# Designing an antibody Fv against a bacterial DUF6566 domain-containing protein

Target sequence: MQYFKGRSHAMNGIPYKGYEIRPTPMQLADTGEWNMELYISKDSGNEITERKFSAGNTFTTKEEAIQHCINFGKQIIDGKSENCTVADL

Starting Fv, numbered sequentially along each chain: VH: QVQLQQSGPEDVKPGASVKISCKASGYSISSGRAYWNWVKQSPGKGLEWLAHIFANGYPFYNPSLKSRATLTVDKSSSTVYLELRSLTSEDSSVYYCARLLRIDGTGLMDYWGQGTTVTVSS VL: DIVMTQTPSSLPVSLGDQASISCRSSQSLLTDQGINLLEWYLQKPGQSPKLLIYKASTRFSGVPDRFSGSGSGTDFTLKISRVEAEDLGIYYCFQGFTGIYTFGAGTKLELK

All structures and effects on binding here are a model's predictions, not measurements.

## VH R33->S

What does serine do at this CDR-H1 position? Predicted binding is essentially unchanged, so the starting design remains the current lead. The arginine only grazes target E33 and the serine makes no lasting contact, so little seems to be at stake.

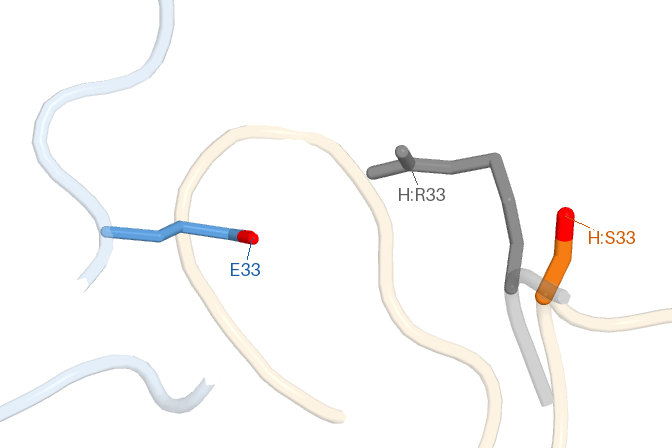
VH R33->S near target E33, with the old side chain gray, the new one orange and the target blue. Each close-up shows one of several predicted models, with close polar atoms joined by dashes; the description keeps to bonds found in a majority of the models.

## VH N56->S and VH T106->S

How do serines in CDR-H2 and CDR-H3 fare? The mutant ranks worse and is dropped. VH N56 hydrogen-bonds to target N57, while VH T106 brushes target T60. The shorter S56 might not reach its partner, but the mutant has no reliable pose to confirm this.

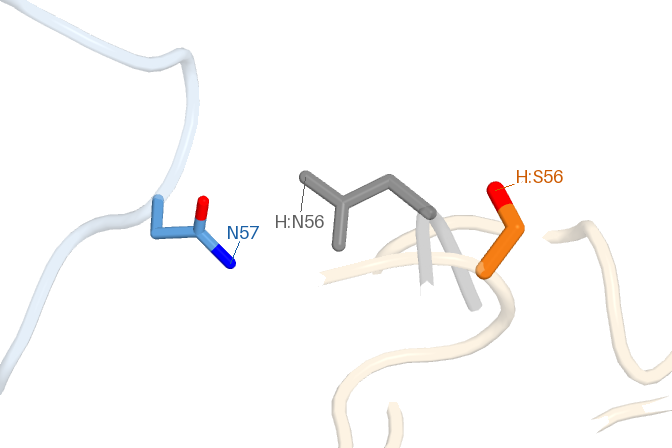
VH N56->S near target N57, overlaid on the earlier pose.

## VH T106->N and VL F97->L

What follows from editing both CDR3 loops? The pair is expected to hurt and is discarded. VL F97 packs against target T61 and E63, and its backbone hydrogen-bonds to T61. Losing that ring plausibly matters more than altering the marginal VH T106, though the model cannot place this mutant confidently.

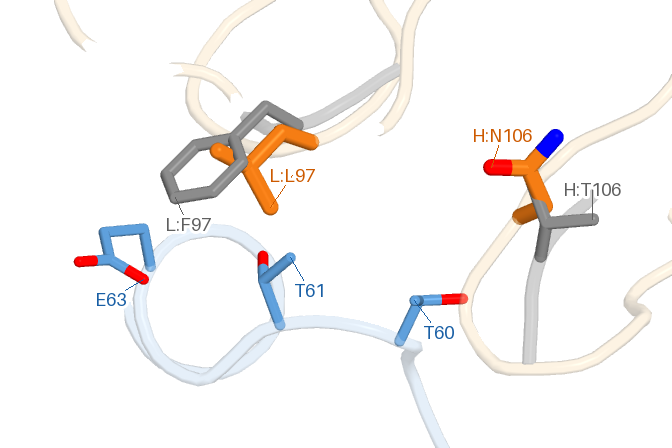
VL F97->L and VH T106->N near target T60, T61 and E63, overlaid on the earlier pose.

## VL G99->I

What about isoleucine in CDR-L3? It ranks about the same and is not adopted. Glycine's backbone hydrogen bond to target Q67 gives way to packing against E64, Q67 and H68. VH N56 gains a bond to target A55's backbone, but VH H52 stops packing on target H68 and VL D32 releases target Q27. Gains and losses apparently cancel.

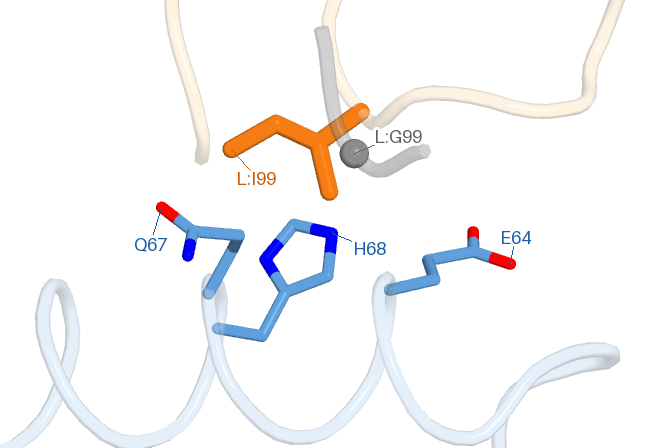
VL G99->I beside target E64, Q67 and H68.

## VH Y58->F and VL G99->N

How does this pair in CDR-H2 and CDR-L3 compare? It is predicted to diminish binding and is set aside. VH Y58 packs against target M36, H68, F72 and Q75 and hydrogen-bonds to H68 and N71. Phenylalanine lacks its hydroxyl, a plausible cost, but the pose is uncertain and VL N99 may contribute by disturbing the backbone bond to target Q67.

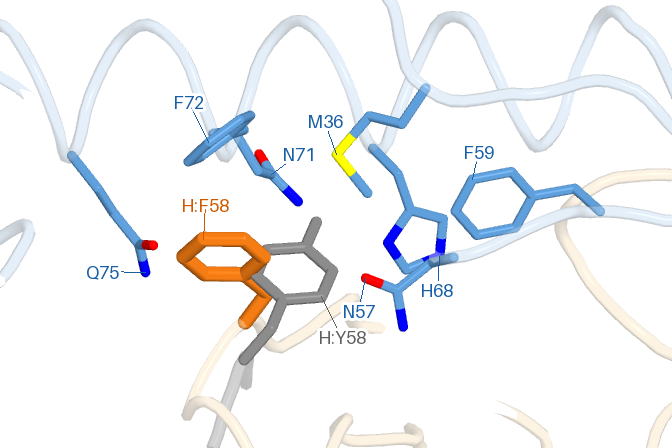
VH Y58->F among target M36, H68, N71, F72 and Q75.

## VH F60->Y and VL G99->P

What do tyrosine in CDR-H2 and proline in CDR-L3 bring? Together they are predicted to boost binding greatly, and the mutant becomes the current lead. VH Y60 preserves the packing on target H68 and N71, while VL P99 trades glycine's backbone bond for packing on target E64, Q67 and H68. VH F54 also gains packing on target N57, and VL Y101 a hydrogen bond to target H68.

Isoleucine covered the same residues without benefit, so proline's rigidity or the tyrosine may make the difference. Neither edit can be credited alone.

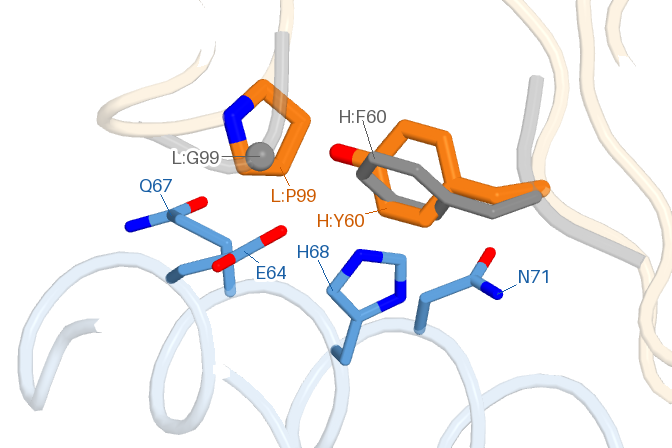
VH F60->Y and VL G99->P beside target E64, Q67, H68 and N71.

## VH G105->N

What happens when this CDR-H3 glycine gains a side chain? The mutant ranks far worse, and glycine stays. G105 only skims target T60, and no dependable pose emerges with asparagine. The loop may need glycine's small size or unusual backbone angles.

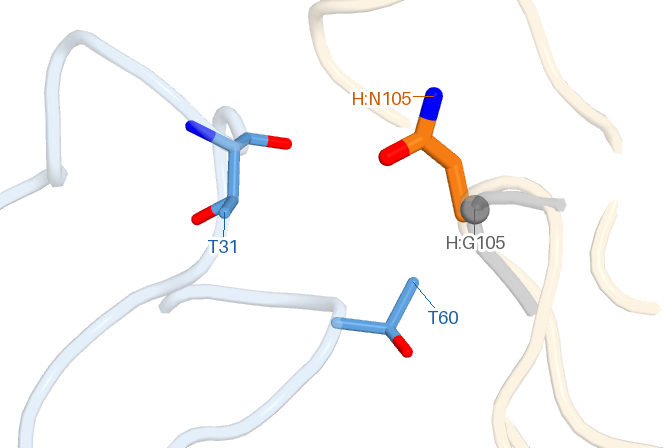
VH G105->N near target T31 and T60.

## VH G32->S and VL G96->T

And replacing glycines in CDR-H1 and CDR-L3? This is expected to help, and both edits join the current lead. VH position 32 has no persistent target contact either way, and VL position 96 still just grazes target E64. The contacts do not explain the gain.

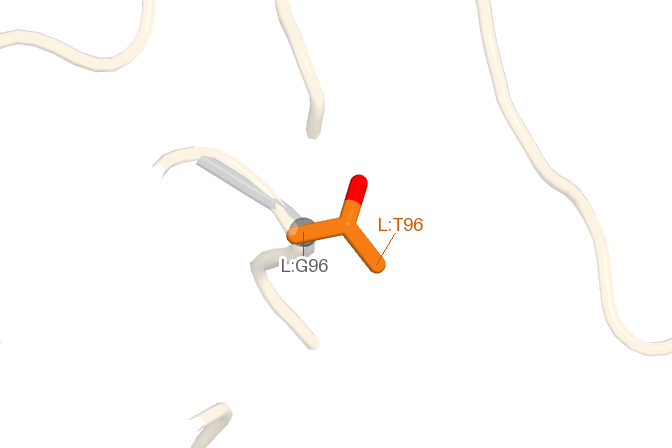
VL G96->T, with no target residue close enough to draw.

## VL D32->Q and VL P99->L

How do these CDR-L1 and CDR-L3 edits fare? Binding is predicted to diminish sharply, so neither is kept. VL D32 hydrogen-bonds to target Q27, and VL P99 rests against target E64 and Q67. The edits remove a charge and a backbone constraint; without a trustworthy pose, either could be responsible.

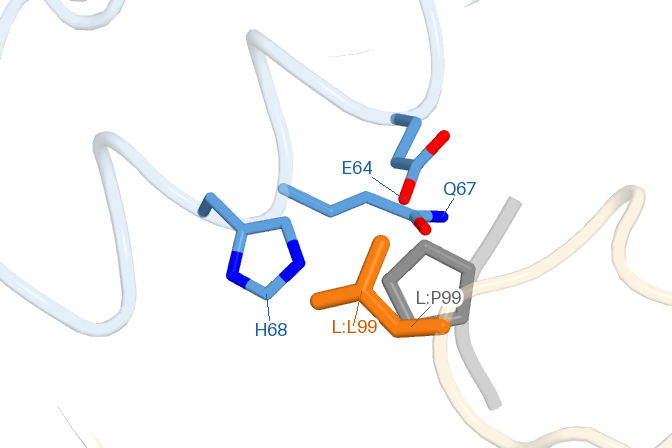
VL P99->L beside target E64, Q67 and H68.

## VH N56->G and VH P59->K

What comes of this double edit in CDR-H2? It ranks far worse and is dropped. G56 loses the hydrogen bond to target N57, while K59 retains proline's backbone bonds to target N71 and Q75. VH Y35 picks up target N57 and F59, but VH F54 leaves F59 and VL D32 leaves target Q27. A more flexible loop may underlie this reshuffling.

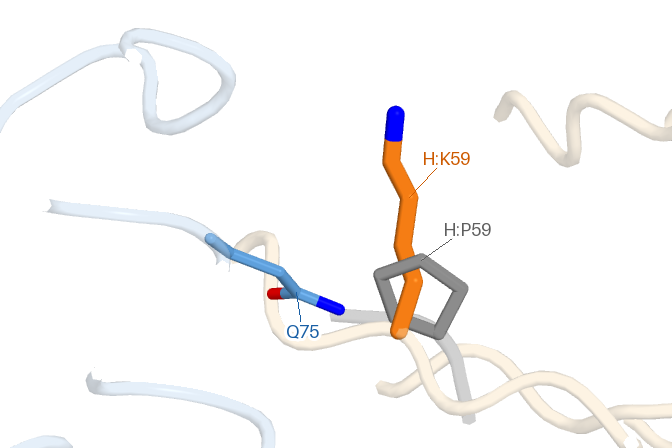
VH P59->K beside target Q75.

## VH Y60->K and VL Y101->S

What if these CDR-H2 and CDR-L3 tyrosines are replaced? The pair is expected to hurt badly, and the current lead stands. VH Y60 packs on target H68 and N71; VL Y101 packs on target E64 and hydrogen-bonds to E64 and H68. The mutant's pose is unresolved, but losing both rings probably leaves this helix poorly supported.

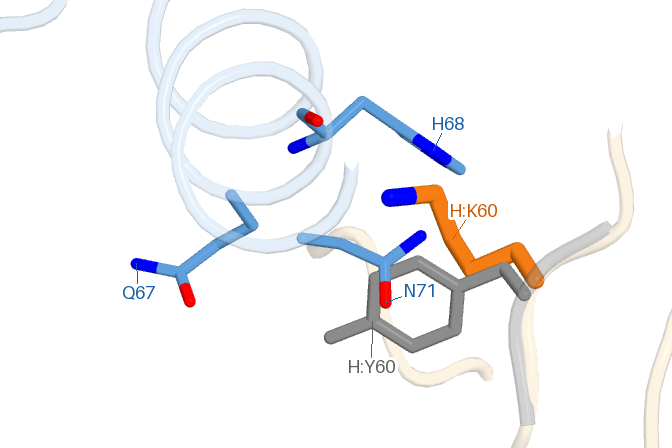
VH Y60->K near target Q67, H68 and N71, overlaid on the earlier pose.

## VH Y60->G

How does glycine alone do here? It ranks worse and is not kept. Packing against target H68 and N71 dwindles to a faint touch on N71. This single edit suggests that the ring, shared by phenylalanine and tyrosine, provides useful surface against the helix.

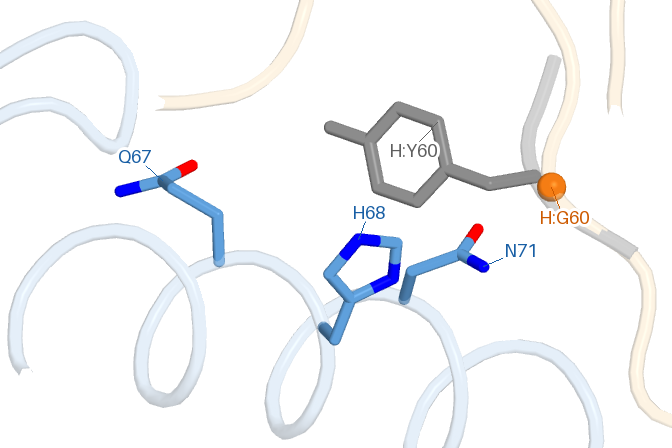
VH Y60->G beside target Q67, H68 and N71.

## VH Y58->S and VL F97->Y

What results from serine in CDR-H2 with tyrosine in CDR-L3? Predicted binding diminishes greatly, and the mutant is discarded. The Fv shifts, leaving neither new residue in stable contact. Hydrogen bonds from VH N56, VH P59 and VL Y101 to target N57, Q75 and H68, respectively, disappear. Removing the widely connected VH Y58 seems a likelier cause than adding a hydroxyl to VL F97.

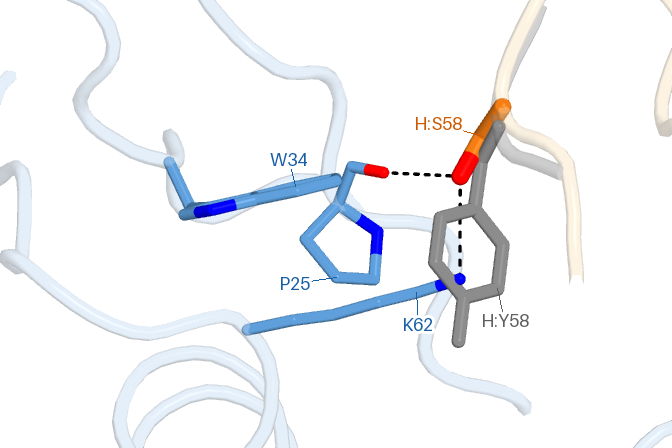
VH Y58->S near target P25, W34 and K62, with the old binder overlaid on the new pose.

## VH F54->S and VL P99->K

And serine in CDR-H2 with lysine in CDR-L3? This mutant ranks far worse, so the current lead holds. VH F54 packs on target N57 and F59, which serine could hardly cover, and lysine may fit poorly where VL P99 meets target E64 and Q67. With no convincing pose, both explanations remain tentative.

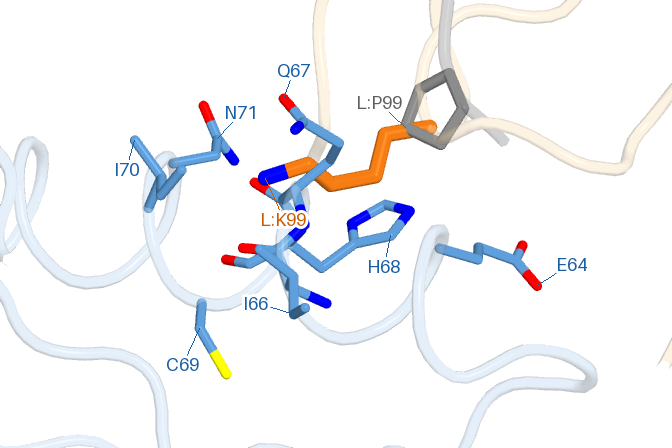
VL P99->K near target E64, Q67 and H68, overlaid on the earlier pose.

## VH Y35->R and VL F97->Y

What does arginine in CDR-H1 do alongside the CDR-L3 tyrosine? The pair is predicted to boost binding and enters the current lead. Where VH Y35 had no steady contact, R35 packs on target F59 and forms a salt bridge with target E64. VL Y97 keeps phenylalanine's contacts and adds a hydrogen bond to target E63, while VH Y58 gains packing on target N57. Both edits suit this acidic patch, although their shares cannot be separated.

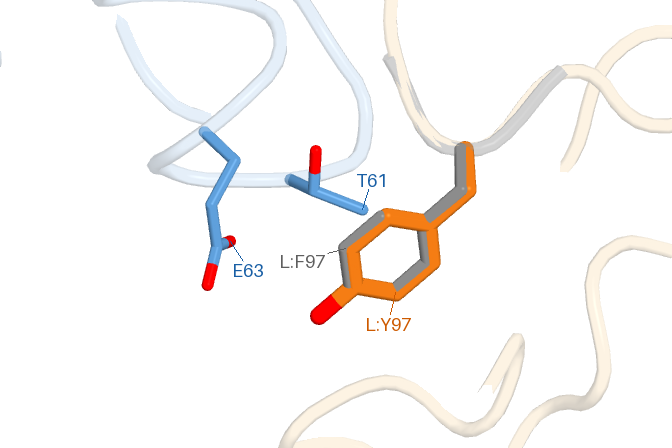
VL F97->Y beside target T61 and E63.

## VH L101->E

How does a negative charge in CDR-H3 fare? The mutant ranks better and becomes the current lead. Neither leucine nor glutamate contacts the target consistently, so any benefit is presumably indirect, perhaps through the loop's shape.

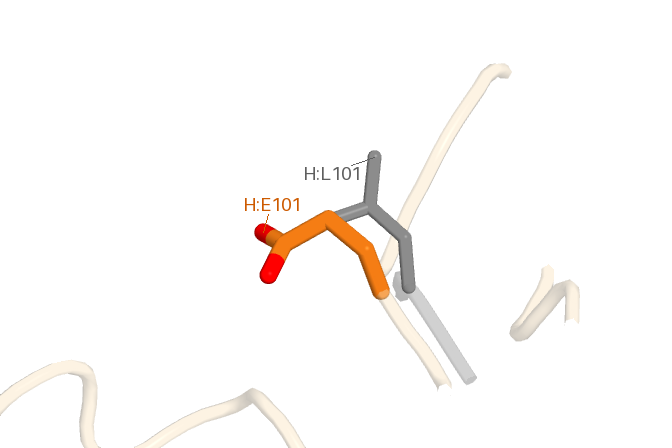
VH L101->E, with no target residue close enough to draw.

## VH Y58->T

What does threonine alone do at this CDR-H2 position? It is expected to hurt severely, and tyrosine stays. The contacts with target M36, H68, N71, F72 and Q75 shrink to a brush with F72. The Fv shifts and loses the same bonds to target N57, Q75 and H68 as the serine mutant, suggesting that VH Y58 anchors the pose.

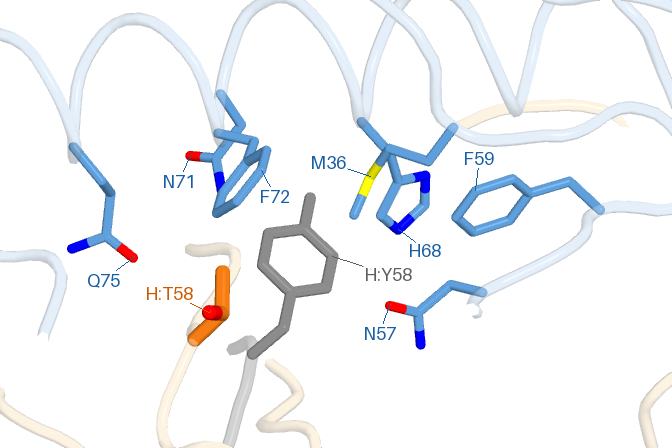
VH Y58->T among target M36, H68, N71, F72 and Q75.

## The resulting design

The best design carries VH G32->S, Y35->R, F60->Y and L101->E with VL G96->T, F97->Y and G99->P. It ranks far better than the start and has a confidently predicted interface.

Its sequence: VH: QVQLQQSGPEDVKPGASVKISCKASGYSISSSRARWNWVKQSPGKGLEWLAHIFANGYPYYNPSLKSRATLTVDKSSSTVYLELRSLTSEDSSVYYCARLERIDGTGLMDYWGQGTTVTVSS VL: DIVMTQTPSSLPVSLGDQASISCRSSQSLLTDQGINLLEWYLQKPGQSPKLLIYKASTRFSGVPDRFSGSGSGTDFTLKISRVEAEDLGIYYCFQTYTPIYTFGAGTKLELK

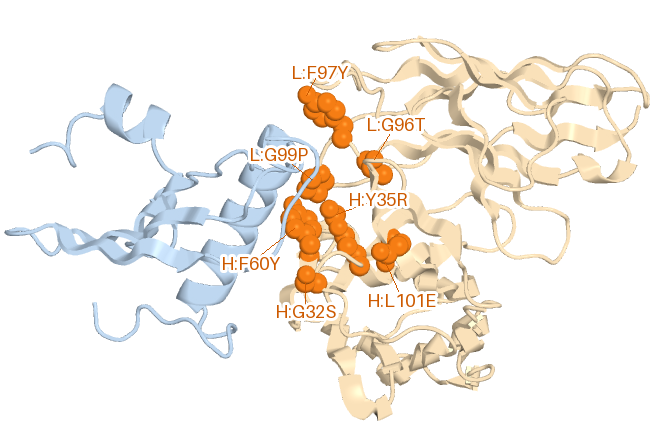
The final complex, with the target pale blue, the binder pale orange and the changed side chains as orange spheres.

## What this target wants from a binder

The predictions favor aromatic cover for the target helix spanning E63 to Q75. Tyrosine at VH 58 has the clearest support, combining broad packing with hydrogen bonds to target H68 and N71. A ring at VH 60, tyrosines at VL 97 and 101, proline at VL 99 and the backbone of VH P59 complete this face.

The target's acidic residues are met by arginines: VH R35 pairs with E64, and VH R102 and R33 with E33. VH F54 packs on the target loop at N57 and F59, while VH N56 supplies a polar partner for N57. Away from close contact, the predictions also favor glutamate at VH 101 and the combination of VH S32 with VL T96.

They disfavor small residues at VH 58 or 60 and asparagine in place of VH G105. Replacing VH F54, VH N56, VL P99 or VL Y101, or losing the ring at VL 97, also looks risky, though that evidence comes only from paired edits.